Q: The site on this target, a UAS domain-containing protein from Mesangiospermae, is a largely helical surface where leucine and methionine lie among acidic and polar side chains. How does a nanobody cover the greasy parts while satisfying the charges beside them?

The target, possibly one domain of the full protein: MGHLTRAKLEASSLDKWLLINLQSTEEFSSHMLNRDTWANEAVAQTIRSNFIFWQVYQDTGEGRKVCTYYHLVSVPAILLIDPITGQKMRGWSGMVYPDSLLEDLMPYLEKGPKEHHAAQPQKRPRKVDQETSMVRQ

The starting nanobody: EVQLVESGGGLVQPGGSLRLSCTASGMIFEILFMGWYRQAPGNQRELAATIFRGGTTIYADSVKGRFTISRDKNTVYLQMNSLKPEDTAVYYCHLLARVKTRRFGFYWGQGTQVTVSS

A: All structures and outcomes here are computed, and none is a laboratory measurement. Numbering runs sequentially along each chain, without an antibody scheme. At the start, the binder's Leu32 and Phe33 lie against target Met106, while its Arg53 and Arg98 pair with target Glu103. Each mutant is compared with the parent, the best design so far.

Q: Take F52A. In CDR2, the binder's Phe52 rests on target Leu109 and Glu110. What follows from trimming it to a methyl group?

A: The predicted effect is strongly negative. The mutant has no reliable docked position, suggesting that the starting arrangement depends on this ring covering Leu109. The parent stays.

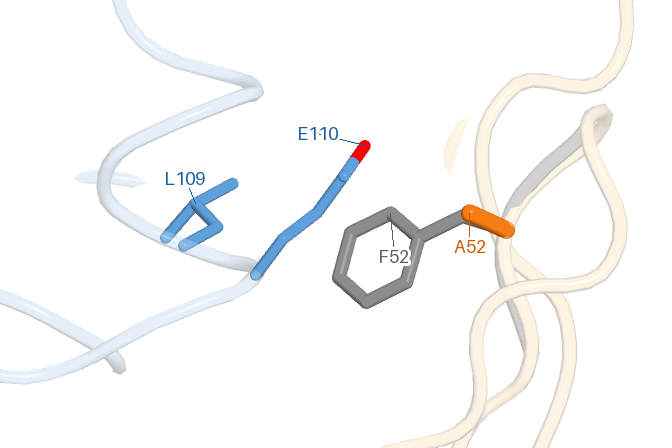
F52A overlaid on the parent's pose near target Leu109 and Glu110, with the old side chain gray, the new one orange and target residues blue. The close-ups each come from a single predicted structure, whose polar contacts are dashed; a bond that most other predictions lack is treated as absent in the text.

Q: What about R53S, T56R and F106W together? Arg53 forms a salt bridge with target Glu103, Thr56 touches Glu110, and Phe106 in CDR3 lies on Ala42 and Gln45.

A: The modelled interface improves greatly, and this mutant becomes the parent. The pose shifts. Ser53 hydrogen-bonds to target Glu110, Arg56 hydrogen-bonds to the backbone of Asp15 and Leu109 and leans on Lys111, and Trp106 extends its coverage to Glu41. Binder Phe52 trades Glu110 for target Asn50, and binder Glu30 no longer sits near the like charge of Glu103. Added hydrogen bonds, a broader ring and less repulsion could all contribute, so no single mutation can take the credit.

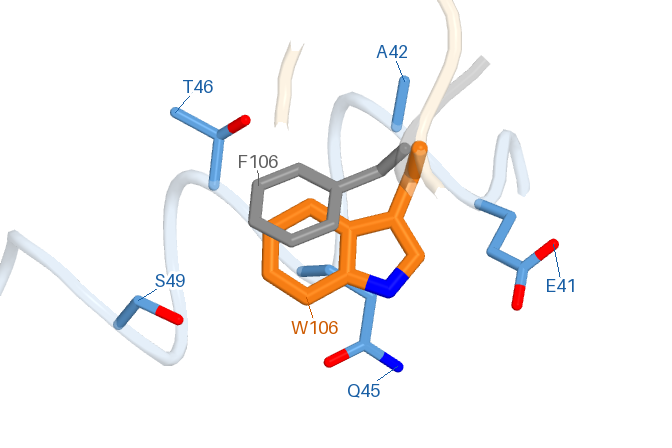
F106W beside target Glu41, Ala42, Gln45, Thr46 and Ser49.

Q: The binder's Phe104, in CDR3, contacts target Asp99, Leu102, Glu103 and Met106, and its backbone hydrogen-bonds to Asp99. How does F104I fare?

A: The modelled interface deteriorates sharply, and no dependable pose emerges. Isoleucine is hydrophobic too, but its branched shape probably cannot reproduce a flat ring's fit along this helix.

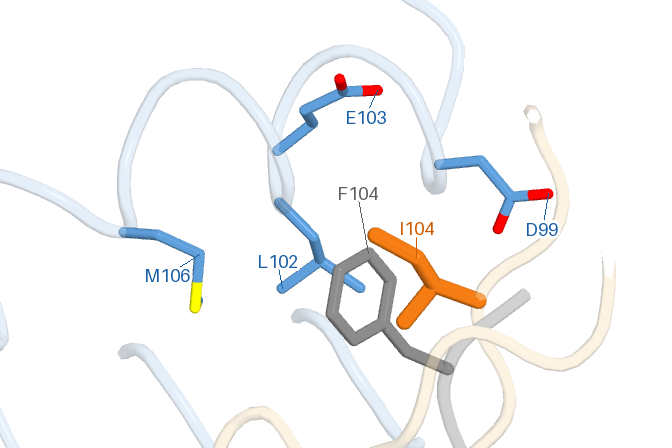
F104I with target Asp99, Leu102, Glu103 and Met106.

Q: Consider G54Y, R56K and R98K. The backbone of Gly54 hydrogen-bonds to target Glu110, Arg56 holds the backbone of Asp15 and Leu109, and Arg98 pairs with Glu103.

A: Together their predicted effect is heavily negative. In a shifted pose, Tyr54 lies on target Leu109 and Glu110 without the backbone bond, Lys56 only grazes Asn50, and Lys98 keeps the salt bridge. Binder Leu32 also leaves Met106. Lysine may be unable to bridge two backbone sites as arginine does, or tyrosine may crowd the loop; this mutant cannot separate the two.

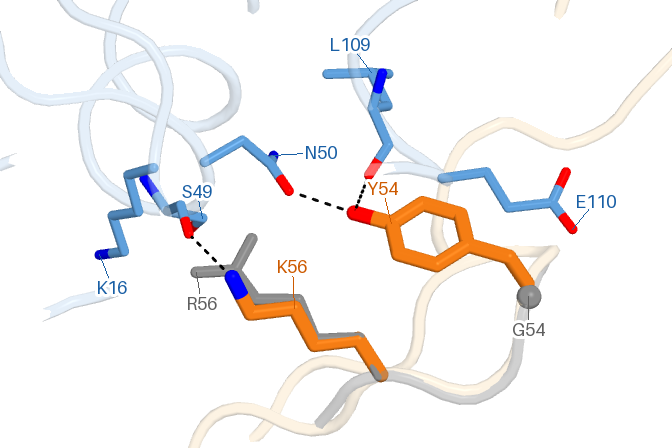
R56K and G54Y, with the parent overlaid on the new pose, near target Lys16, Ser49, Asn50, Leu109 and Glu110.

Q: Phe29, in the binder's CDR1, has no persistent contact with the target. Does F29S matter?

A: It does: the modelled interface improves, and the mutation is carried forward. Ser29 also stays clear of the target. Elsewhere, binder Arg103 gains a salt bridge to target Glu103, while Phe104 loses its backbone bond to Asp99. An indirect change in how the loops sit is possible, but the contacts do not establish a cause.

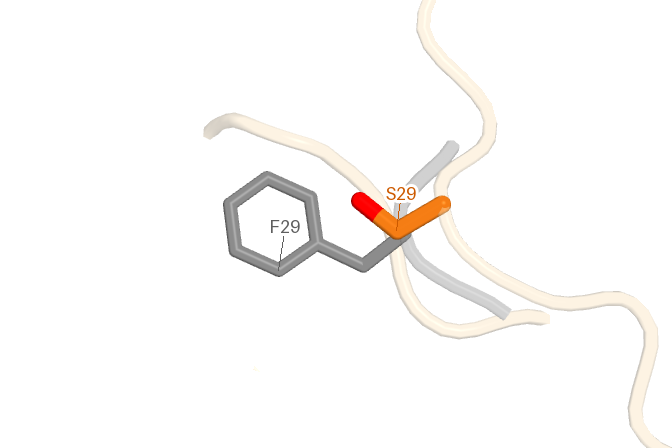
F29S, with no target residue near enough to be drawn.

Q: Also in CDR1, Phe33 now sits against target Thr46, Asn50 and Leu109. What does F33Q do?

A: Its predicted effect is negative. Gln33 hydrogen-bonds to Asn50 but gives up the ring's packing, and binder Arg103 switches from target Glu103 to Asp99. One polar bond seems a poor exchange for covering Thr46 and Leu109.

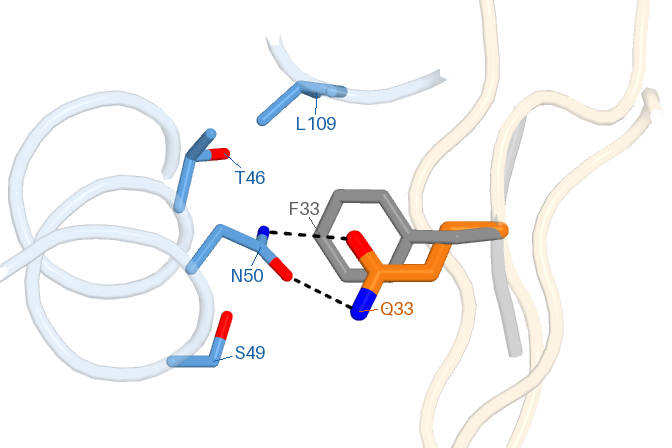
F33Q among target Thr46, Ser49, Asn50 and Leu109.

Q: And F33V, which puts a small hydrophobic group in place of that ring on Thr46, Asn50 and Leu109?

A: Here the modelled interface deteriorates severely. Val33 scarcely reaches Leu109. Some contacts appear elsewhere, including a salt bridge from binder Arg56 to target Asp15, but the framework residues Tyr37, Arg45 and Leu47 lose contacts with target Arg48 and Ser49. Valine is probably too short to fill the space and keep the neighbouring framework seated.

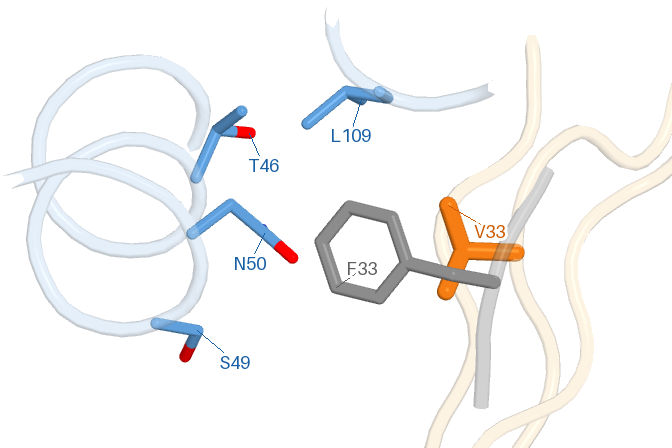
F33V with target Thr46, Ser49, Asn50 and Leu109.

Q: R56E reverses a charge. In the parent, Arg56 bonds to the target backbone at Asp15 and Leu109 and lies along Glu110, Lys111 and Gly112. What is the result?

A: A large negative effect is predicted, with no trustworthy placement of the binder. Glutamate cannot donate hydrogen bonds to backbone carbonyls, and it would bring negative charge close to Asp15 and Glu110, which likely compounds the loss.

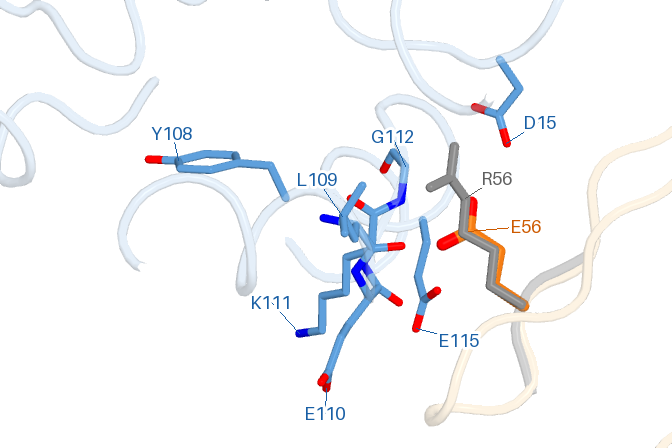
R56E overlaid on the parent's pose near target Asp15, Leu109, Glu110, Lys111 and Gly112.

Q: The binder's Arg103 touches target Asp99 and forms a salt bridge with target Glu103. How about R103P?

A: The modelled interface deteriorates badly. Pro103 just brushes Asp99, and the framework contacts with target Arg48 and Ser49 weaken, although binder Arg98 gains a salt bridge to Asp99. Proline both removes a charge facing an acidic patch and constrains the CDR3 backbone, and either could be responsible.

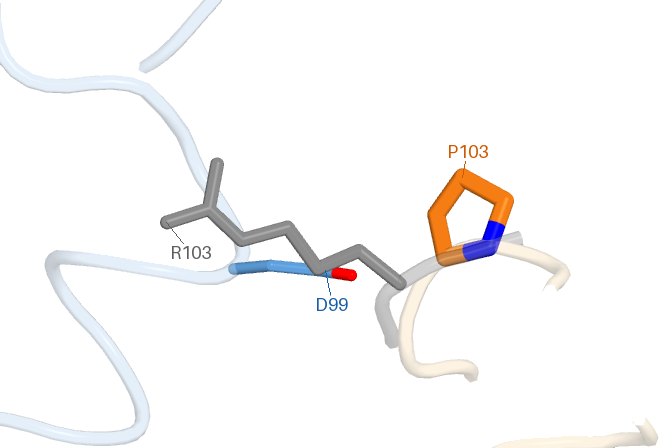
R103P near target Asp99, with the parent overlaid on the new pose.

Q: F104Y adds a hydroxyl to the ring that lies on target Asp99, Leu102, Glu103 and Met106. Which way does that go?

A: The predicted effect is negative. Tyr104 keeps all those partners, and adds a hydrogen bond to Glu103 and a backbone bond to Asp99. However, binder Arg103 moves its salt bridge from Glu103 to Asp99, and binder Leu47 leaves target Ser49. The hydroxyl may compete with the arginine for Glu103, so an extra hydrogen bond need not be a net gain.

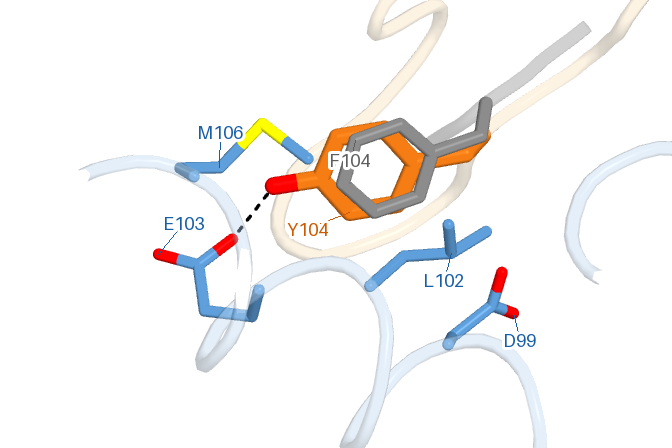
F104Y against target Asp99, Leu102, Glu103 and Met106.

Q: What happens with F33W, a larger ring where Phe33 meets target Thr46, Asn50 and Leu109?

A: The modelled interface deteriorates markedly. Trp33 only skims those residues, along with Gln45 and Ser49, and binder Tyr37 and Arg45 lose contact with target Arg48. The indole may be too bulky to settle in. Taken with glutamine and valine, this points to a space that suits phenylalanine's size and character.

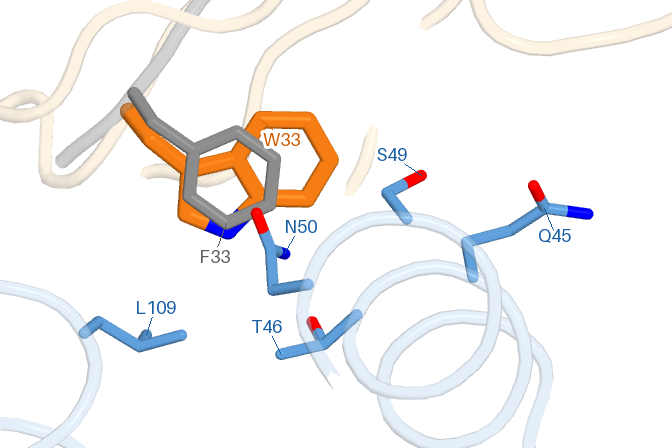
F33W near target Gln45, Thr46, Ser49, Asn50 and Leu109.

Q: F104A removes the ring that spans target Asp99, Leu102, Glu103 and Met106. What is predicted?

A: A strongly negative effect, with no convincing pose. A methyl group would leave Leu102 and Met106 largely uncovered. Since isoleucine also loses the pose while tyrosine keeps it, an aromatic ring appears central here.

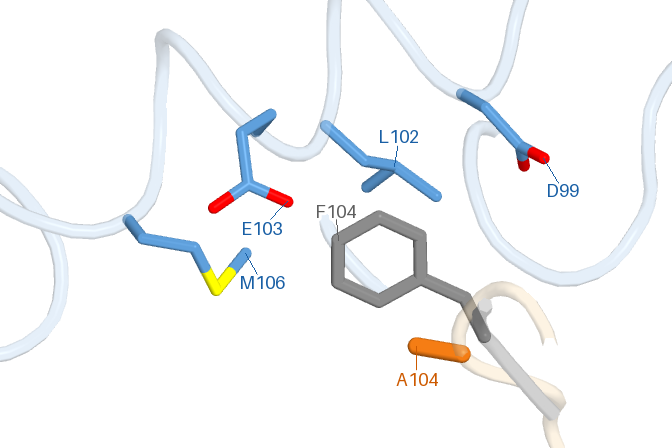
F104A overlaid on the parent's pose beside target Asp99, Leu102, Glu103 and Met106.

Q: Take F52A on the present parent, where Phe52 contacts target Asn50 and Leu109. How does it compare?

A: This time the predicted effect is positive, and the mutant becomes the parent. Ala52 hardly touches Leu109 and Glu110, but binder Phe33 gains contact with target Ser49, Ile58 with Asn50, and Leu96 with Met106. The same mutation is very costly in the starting design. Plausibly, with the pose shifted and Ser53 and Arg56 securing CDR2, the ring is dispensable and its removal lets other residues settle closer.

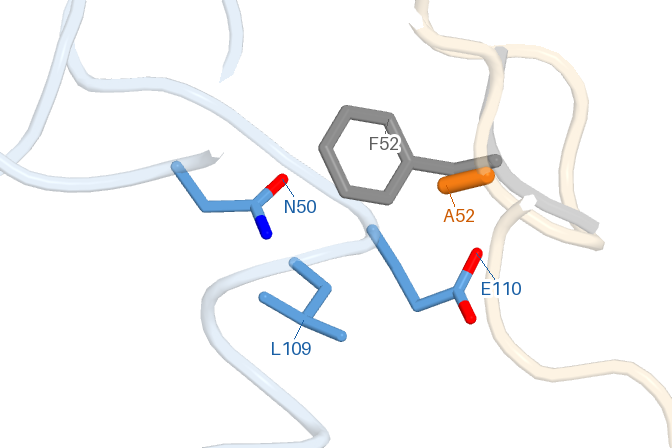
F52A with target Asn50, Leu109 and Glu110.

Q: Now R56W, L96R and F104L together. Arg56 bonds to the target backbone at Asp15 and Leu109, Leu96 touches Ala42 and Met106, and Phe104 covers the helix from Asp99 to Met106.

A: The modelled interface deteriorates drastically, leaving no credible pose, so the parent is retained. The mutant loses arginine's hydrogen bonds, places a charge by a hydrophobic patch and removes an aromatic ring. Each is a plausible cause, but their shares are unknown.

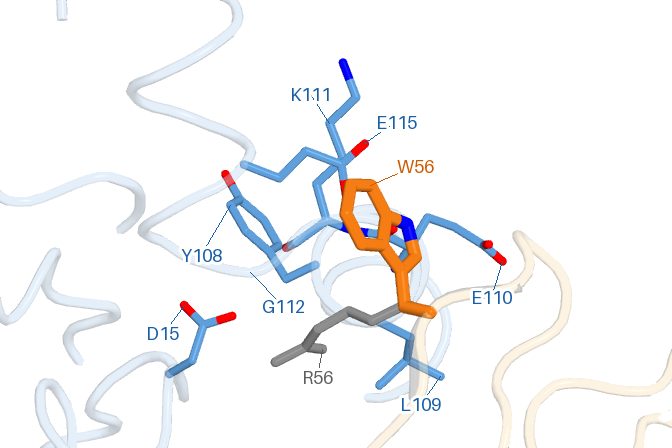
R56W overlaid on the parent's pose near target Asp15, Leu109, Glu110, Lys111 and Gly112.

Q: The binder's Ser53 hydrogen-bonds to target Glu110. What does S53R, restoring the original residue, do?

A: The predicted effect is about neutral, and the parent stays. Arg53 forms a salt bridge with Glu110 and binder Arg56 adds a bond to the backbone of target Tyr108, while binder Leu96 loses Met106. These changes may offset one another, and either side chain seems able to satisfy Glu110.

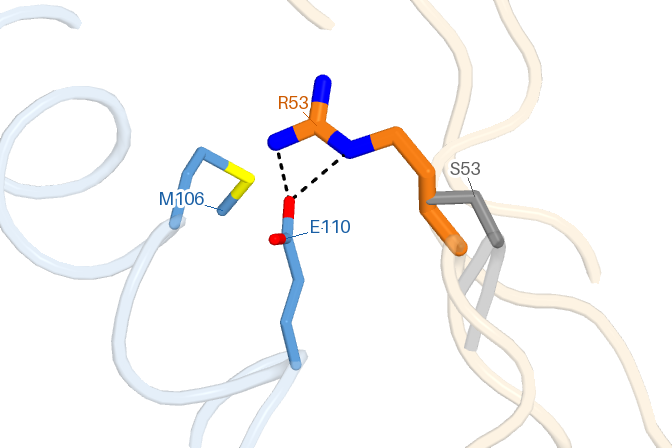
S53R near target Met106 and Glu110.

Q: Which design is best overall?

A: The one carrying F29S, F52A, R53S, T56R and F106W. Its modelled interface is confidently placed and greatly improved over the start.

Its sequence: EVQLVESGGGLVQPGGSLRLSCTASGMISEILFMGWYRQAPGNQRELAATIASGGRTIYADSVKGRFTISRDKNTVYLQMNSLKPEDTAVYYCHLLARVKTRRFGWYWGQGTQVTVSS

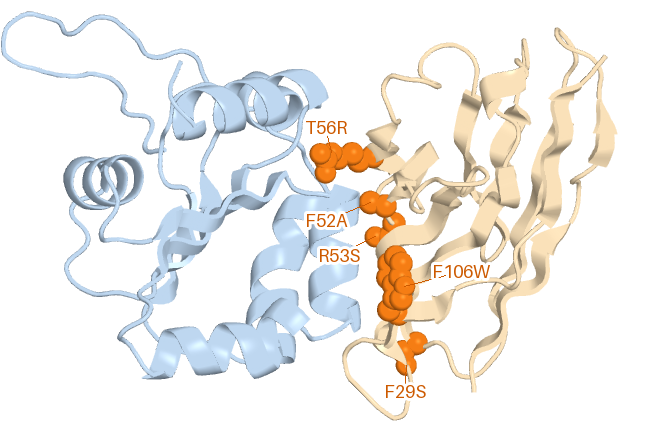
The whole final complex, with the target pale blue, the binder pale orange and side chains that differ from the start as orange spheres.

Q: What does this target want from a binder?

A: The predictions favor phenylalanine at binder position 104, over target Leu102 and Met106, and at 33, against Thr46, Ser49 and Leu109. They favor arginine at 56, bonding to the target backbone, and positive side chains at 98 and 103, facing target Glu103. Position 53 accepts serine or arginine as a partner for Glu110. The best design also has Trp106 on target Glu41, Ala42 and Gln45, though its separate contribution is untested, and framework contacts with Arg48 and Ser49, which several poorer mutants lose. Serine is preferred to phenylalanine at 29, and alanine at 52 is favored only in the later, shifted pose.

The predictions disfavor a smaller, larger or polar replacement at 33, losing the ring or adding a hydroxyl at 104, an acid at 56, and proline at 103.